Client: The target is the phage gp6-like head-tail connector protein: MEETKQFHPLLAVFKERMKIFHDAEDGNLSRMLTSSEKAILDLTGAFDLSDSRTEELVLERARYLYNDQVEFFFTNFQGELLELSLQNHPIGGKEC

The starting nanobody, numbered sequentially like the target, is: EVQLVESGGGLVQAGGSLRLSCVASGISIELSVMAWYRQPPGNERDWVATILGGLSDYADSVKGRFTVSRDNAKNTLYLQMNSLEPEDTATYYCWDQQNKIWGQGTLVTVSS

This is the structural model for those sequences.
């Protein structure tokens, strides 16, 4: 009903990297980017994508997801994920 | 329900060793960034060590004396503390970065 759906801001960049020149998958690609952003922000503790290293990890996770290889992303990017996590110390958080 | 429970703290003489455990439930720690922090009496919580996959890193003050590790089968994070000094006295907390959850803490007291 409502036509207010916003595509992920990285969609155009992602399509360029993946050499996807059509719009038929835009919704699906946007969902992959959205889920990848959440996963990376949660893992690294980053607040947003202003750090280009965080943005790159989102794009790479989405690429692995698109190629049905996401189970290998974690292992292949451990170093980058750890490095960013060390820069984002927790403030607050919930006690169990 | 996601929960982290630390144990293994206690009183130890300087130069001694302790191993802390953090048992996780409701989540798997294998694919999460896990860390140890410590809060000395009257001070802020300080970073001690972080582990992700097969990689780990340490605060300069504990490097070479402390080792973080995990046992995925037991869903448990460990902190081996050797060559303990009175300055290591603190409440030690387990942290899960992905779920943003702290454990309740375990007190380590190092006597001179």
């Amino acid at each position: 009903m409502e036509e207010t759906k916003q595509f992920h801001p990285l969609l155009a960049v992602f399509k360029e990297r993946m050499k996807i020149f059509h719009d038929a998958e835009d919704g699906n690609l946007s969902r992959m980017l959205t889920s990848s952003e959440k996963a990376i922000l949660d893992l690294t503790g980053a607040f947003d994508l202003s750090d280009s290293r965080t943005e790159e990890l989102v794009l790479e996770r989405a690429r692995y997801l698109y190629n049905d290889q996401v189970e290998f992303f974690f292992t292949n990017f451990q170093g980058e994920l750890l490095e960013l996590s060390l820069q984002n110390h927790p403030i607050g958080g919930k006690e169990c | 329900e996601v929960q982290l429970v630390e144990s293994g703290g206690g009183l130890v003489q300087a130069g001694g060793s302790l191993r802390l455990s953090c048992v996780a439930s409701g989540i798997s720690i294998e694919l999460s960034v896990m860390a140890w922090y410590r809060q000395p009496p009257g001070n802020e919580r300080d970073w001690v060590a972080t582990i992700l996959g097969g990689l780990s890193d340490y605060a300069d003050s504990v490097k070479g004396r402390f080792t973080v590790s995990r046992d995925n089968a037991k869903n448990t994070l460990y902190l081996q503390m050797n060559s303990l000094e009175p300055e290591d006295t603190a409440t030690y907390y387990c942290w899960d970065q992905q779920n943003k959850i702290w454990g309740q803490g375990t007190l380590v007291t190092v006597s001179s």

Consultant: Every structure and effect discussed here is a prediction, with no binding measurements behind it.

Client: What does the first trial do, with G53L in CDR2 and Q97G in CDR3?

Consultant: Predicted affinity increases, making this the best design so far. G53 only grazes the target's F74 and Q78, whereas leucine rests against both and reaches target L43. Position 97 gives up its packing against target T44 and G45. The pose shifts, and the binder's Y37 gains a hydrogen bond to the backbone of target P90. Covering hydrophobic surface with leucine plausibly helps, but neither mutation can take the credit alone.

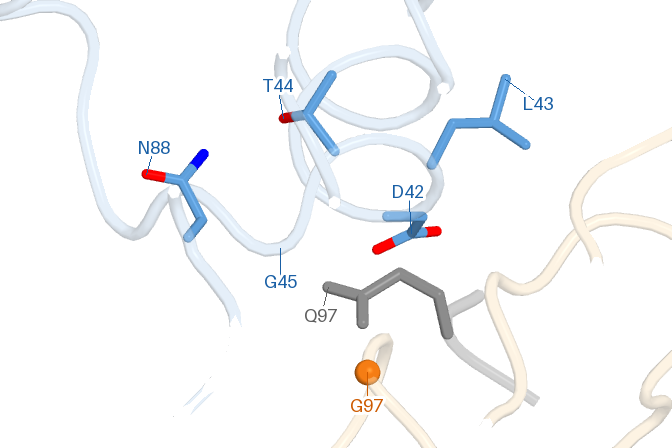
Q97G near target D42, L43, T44, G45 and N88, with the old side chain gray, the new one orange and target residues blue. These views use one predicted model apiece and draw its polar contacts as dashes; the text follows the consensus of the predictions, so the two can differ.

Client: Building on that, what about A59V and W95Y?

Consultant: Predicted affinity decreases sharply, so both are dropped. Position 59 in CDR2 has no lasting target contact either way. In CDR3, tyrosine meets target H89 and P90 just as tryptophan does, but the binder's T50 loses its hydrogen bond to H89, and Y37 stops packing against P90. The smaller ring may support this cluster less well.

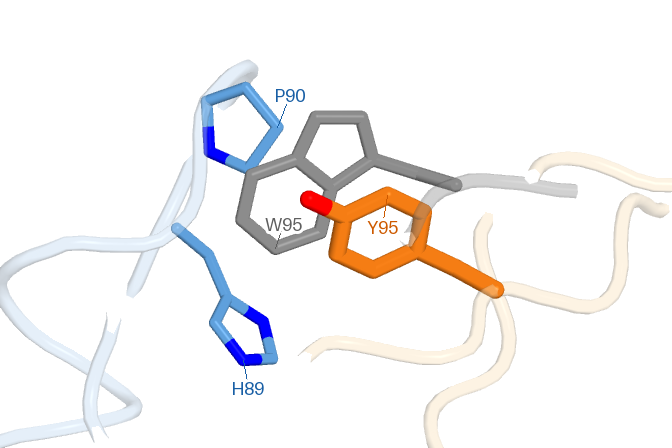
W95Y beside target H89 and P90.

Client: And V33N in CDR1, together with L53N?

Consultant: The pair decreases predicted affinity and is not kept. V33 lies against target L43 and S85, while asparagine hydrogen-bonds to the L43 backbone and to S85. N53 retains contact with target F74 but loses L43 and Q78. Polar groups must shed water to be buried, so the new bonds may not repay the lost hydrophobic contact.

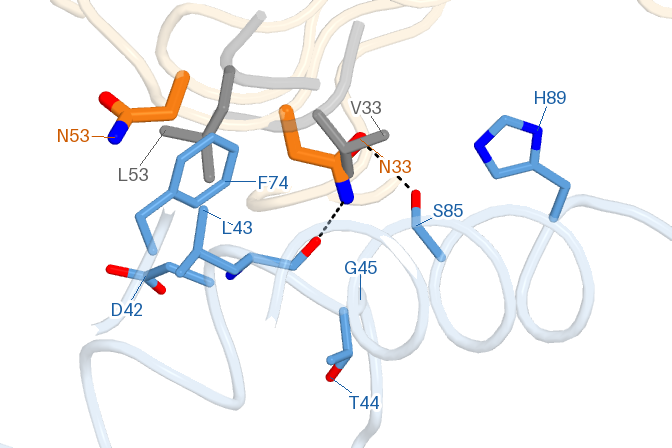
V33N and L53N with target D42, L43, T44, G45, F74, S85 and H89.

Client: What happens with S32R alone?

Consultant: There is a decrease in predicted affinity, so serine stays. Both side chains at this CDR1 position only brush target L43. The contacts do not explain the loss.

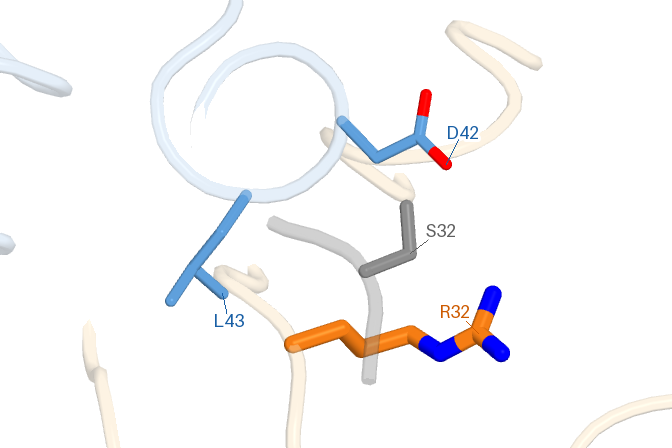
S32R near target D42 and L43.

Client: How about S32W with V33L?

Consultant: Predicted affinity decreases greatly, and the pair is discarded. S32 is peripheral, while V33 sits directly against target L43 and S85. Enlarging both could crowd CDR1, but the variant has no reliable modelled pose, so its contacts are unknown.

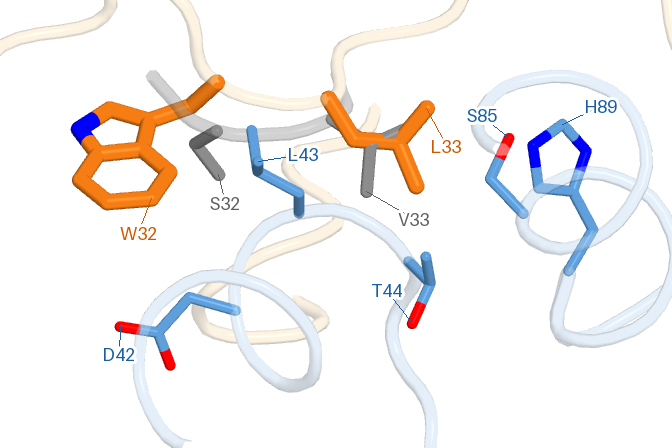
S32W and V33L with target D42, L43, T44, S85 and H89.

Client: What do V33S and T50W do?

Consultant: They bring a large decrease in predicted affinity and are left behind. Serine removes the nonpolar bulk that V33 offers target L43. Tryptophan replaces a small CDR2 residue that contacts target L86 and hydrogen-bonds to H89. Either could disturb the fit, and the binder can no longer be placed with confidence.

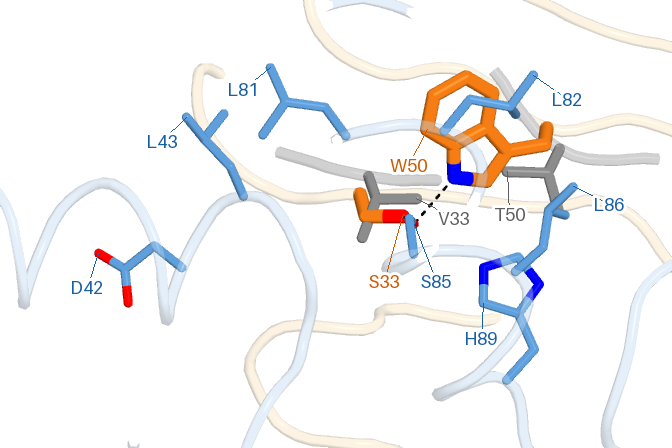
V33S and T50W with target D42, L43, L81, L82, S85, L86 and H89.

Client: And A35L with W95L?

Consultant: Predicted affinity again decreases steeply, and neither is retained. A35 in CDR1 makes only glancing contact with target H89, while W95 lies against H89 and P90. Leucine may be too bulky at the first position or a poor substitute for a broad ring at the second. No dependable pose emerges to settle it.

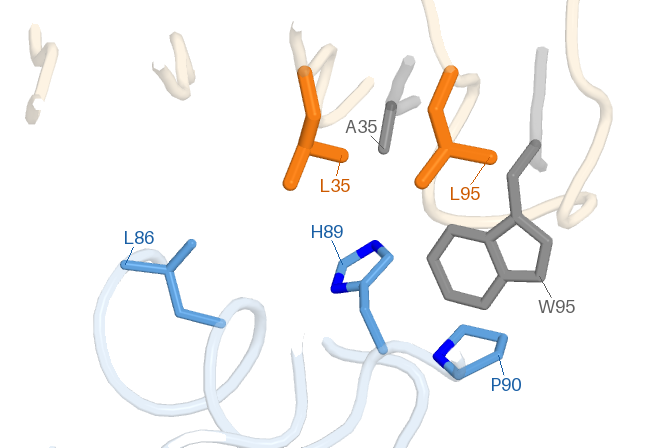
A35L and W95L near target L86, H89 and P90.

Client: What about the single mutation L52W?

Consultant: It strongly decreases predicted affinity, so leucine remains. In CDR2, the binder's L52 nestles against three target leucines, L43, L81 and L82. Tryptophan is hydrophobic too, but the pose becomes uncertain, which suggests that this site needs a particular shape as well as a nonpolar surface.

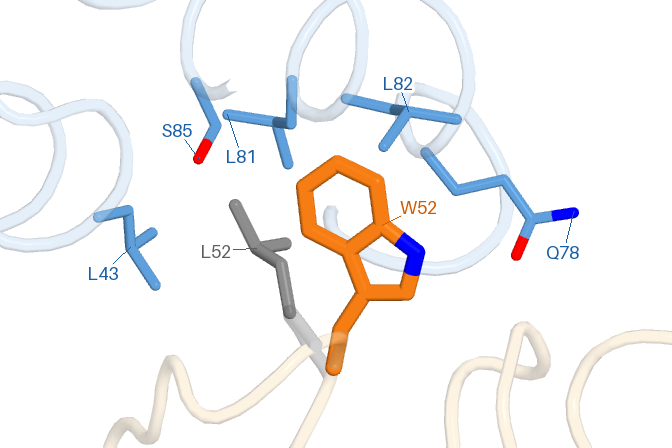
L52W with target L43, Q78, L81, L82 and S85.

Client: How do G54I and D57M fare, both in CDR2?

Consultant: The decrease in predicted affinity is large, and the best design so far stands. Position 54 keeps its backbone hydrogen bond to target Q78, and methionine keeps D57's contact with target L86 while adding L82. Those contacts do not account for the result. One possibility is that the loop needs a backbone shape that glycine adopts more easily than isoleucine.

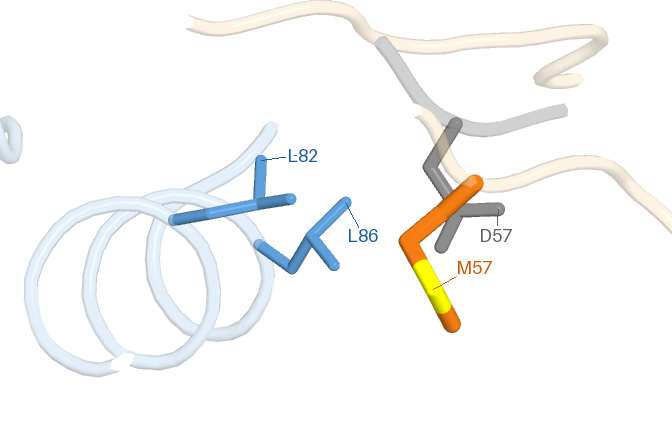
D57M beside target L82 and L86.

Client: What comes of L52I and Q98L?

Consultant: Predicted affinity decreases by a wide margin, and both are set aside. Isoleucine branches closer to the backbone than leucine, which might spoil the fit against target L43, L81 and L82. Q98L, in CDR3, puts a nonpolar group where glutamine meets the charged target D42. With no trustworthy pose, both explanations are tentative.

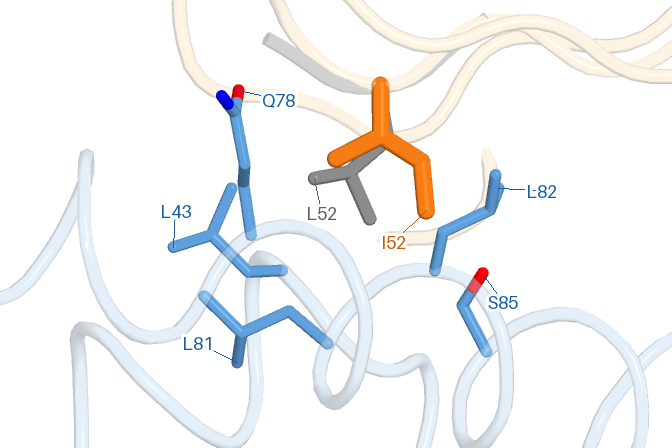
L52I, laid onto the earlier design's pose, with target L43, Q78, L81, L82 and S85.

Client: And L52G with G54H?

Consultant: This trial also decreases predicted affinity substantially and is not carried forward. Glycine removes the side chain that covers the target's leucine patch, while histidine adds bulk where the binder's backbone bonds to target Q78. Lost packing or a distorted loop could be responsible, but the new arrangement is unresolved.

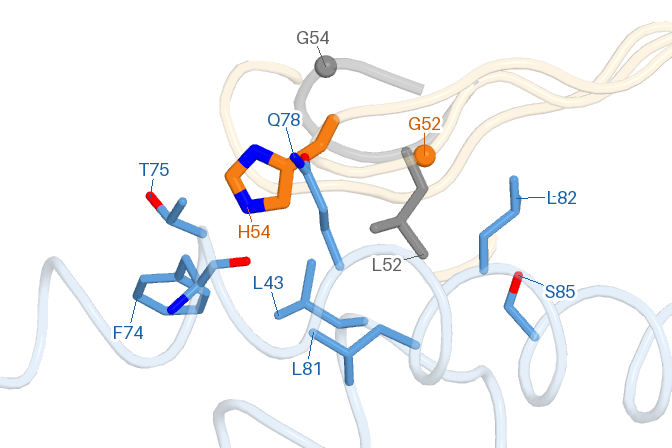
L52G and G54H, laid onto the earlier design's pose, with target L43, F74, T75, Q78, L81, L82 and S85.

Client: What about L52Y and W95H?

Consultant: A steep decrease in predicted affinity rules them out. Tyrosine brings a rigid ring and a hydroxyl to the position facing the target leucines, and histidine offers target H89 and P90 a smaller, more polar ring. Two packing sites change at once, and no convincing pose is found.

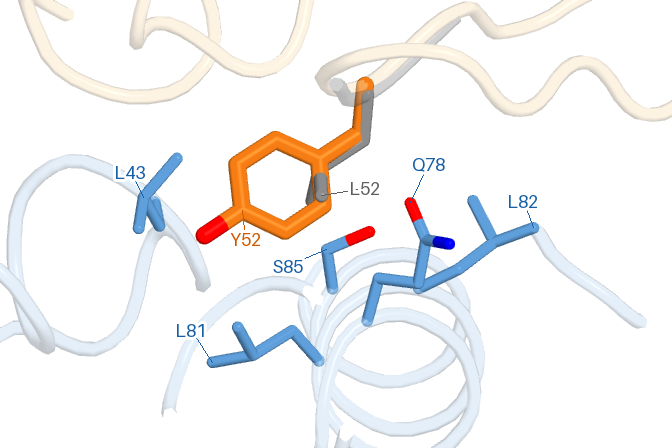
L52Y, laid onto the earlier design's pose, with target L43, Q78, L81, L82 and S85.

Client: What does V33P do?

Consultant: Predicted affinity increases, and the proline joins the best design so far. It meets target L43 and S85, as valine does. Elsewhere, the binder's T50 gains contact with target L82, and K100 with target G45. Proline is compact and nonpolar, and its ring restricts the backbone, so it may hold CDR1 in a shape that suits this surface.

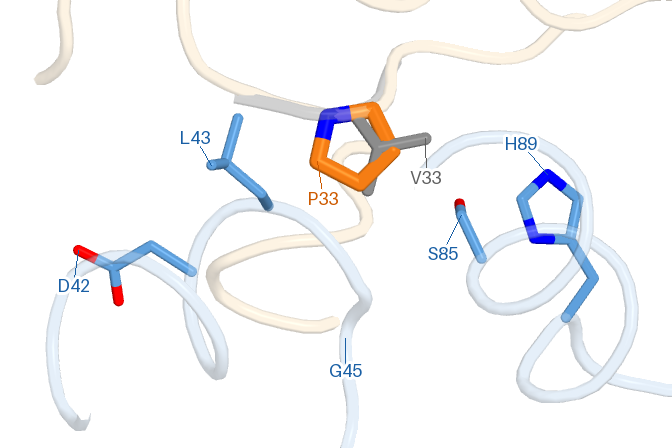
V33P with target D42, L43, G45, S85 and H89.

Client: With that in place, how about L52F and L53G?

Consultant: Predicted affinity decreases heavily, so both leucines stay. The binder's L52 now contacts target L81 and L82, and L53 covers target L43, F74 and Q78. The variant has no well-defined pose. A ring at 52 apparently cannot stand in for the side chain removed at 53, and may itself fit poorly.

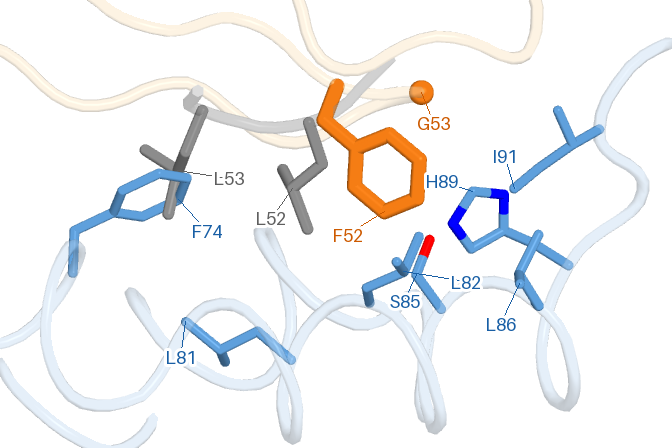
L52F and L53G with target F74, L81, L82, S85, L86, H89 and I91.

Client: And L53V by itself?

Consultant: It causes a large decrease in predicted affinity and is dropped. Valine is nonpolar, but shorter and branched next to the backbone. It may be unable to span target L43, F74 and Q78 as leucine does, although the pose is too uncertain to show this.

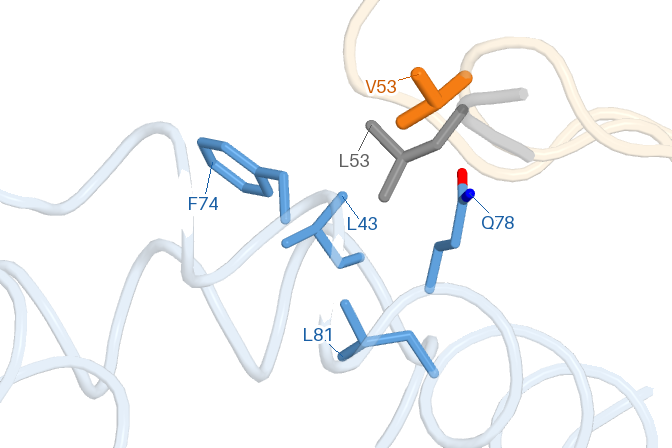
L53V, laid onto the earlier design's pose, with target L43, F74, Q78 and L81.

Client: What happens with L31M and Q98T?

Consultant: Together they increase predicted affinity, giving a new best design so far. In CDR1, L31 only skims target D42 and L43, whereas the longer, flexible methionine settles against L43 and F74. Q98 already touches and hydrogen-bonds to target D42; threonine keeps the contact and bonds to its backbone. Better hydrophobic coverage and a shorter polar link could each contribute, and this trial cannot separate them.

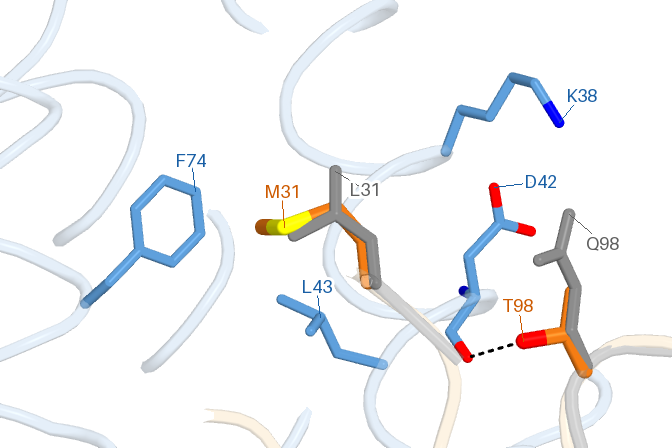
L31M and Q98T with target K38, D42, L43 and F74.

Client: From there, what about P33T and K100F?

Consultant: Predicted affinity decreases, and neither is adopted. Threonine hydrogen-bonds to target S85 and the L43 backbone, but loses proline's packing against L43, a contact the binder's L53 also loses. In CDR3, phenylalanine still touches target G45 but lacks lysine's hydrogen bond to its backbone. As with asparagine at 33, added hydrogen bonds bring no net gain, though both trials include a second mutation.

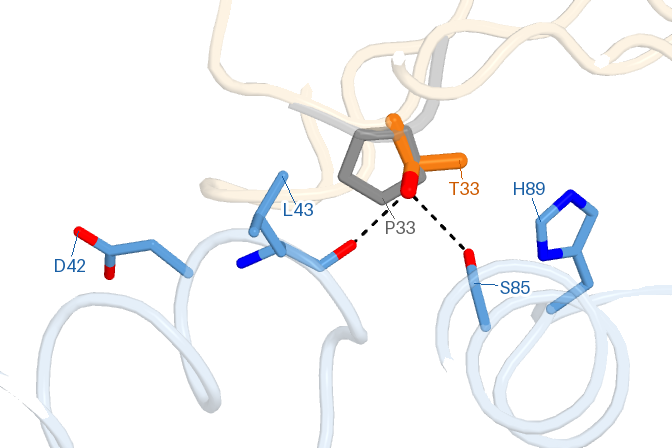
P33T with target D42, L43, S85 and H89.

Client: Which design is best overall?

Consultant: The one carrying L31M, V33P, G53L, Q97G and Q98T. Its modelled interface is confident, and its predicted affinity shows a large increase over the start.

Its sequence is: EVQLVESGGGLVQAGGSLRLSCVASGISIEMSPMAWYRQPPGNERDWVATILLGLSDYADSVKGRFTVSRDNAKNTLYLQMNSLEPEDTATYYCWDGTNKIWGQGTLVTVSS

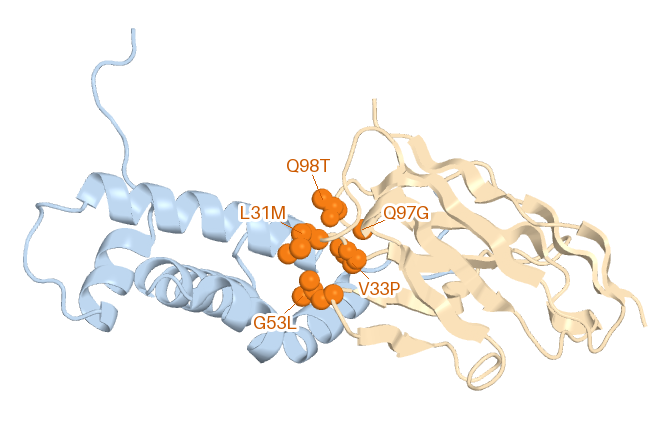
The whole final complex, with the target pale blue, the binder pale orange and side chains that differ from the start as orange spheres.

Client: What does this target want from a binder?

Consultant: The predictions favor well-fitted nonpolar side chains over the target's helical patch of L43, F74, L81 and L82. On the binder, that means leucines at 52 and 53, a compact proline at 33 and methionine at 31. Around target L86, H89 and P90, they favor retaining the aromatic W47, Y37, W95 and W102, along with the small, hydrogen-bonding T50, though Y37, W47 and W102 are never varied. Polar links complete the interface, from the binder's G54 backbone to target Q78, and from T98 and K100 to the backbones of target D42 and G45.

The clearest things to avoid, each seen alone, are tryptophan at 52, valine at 53 and arginine at 32. Paired mutations also argue, less directly, against other replacements at 52, smaller residues at 95, bulk at 50 or 54, and trading nonpolar packing at 33 for hydrogen bonds.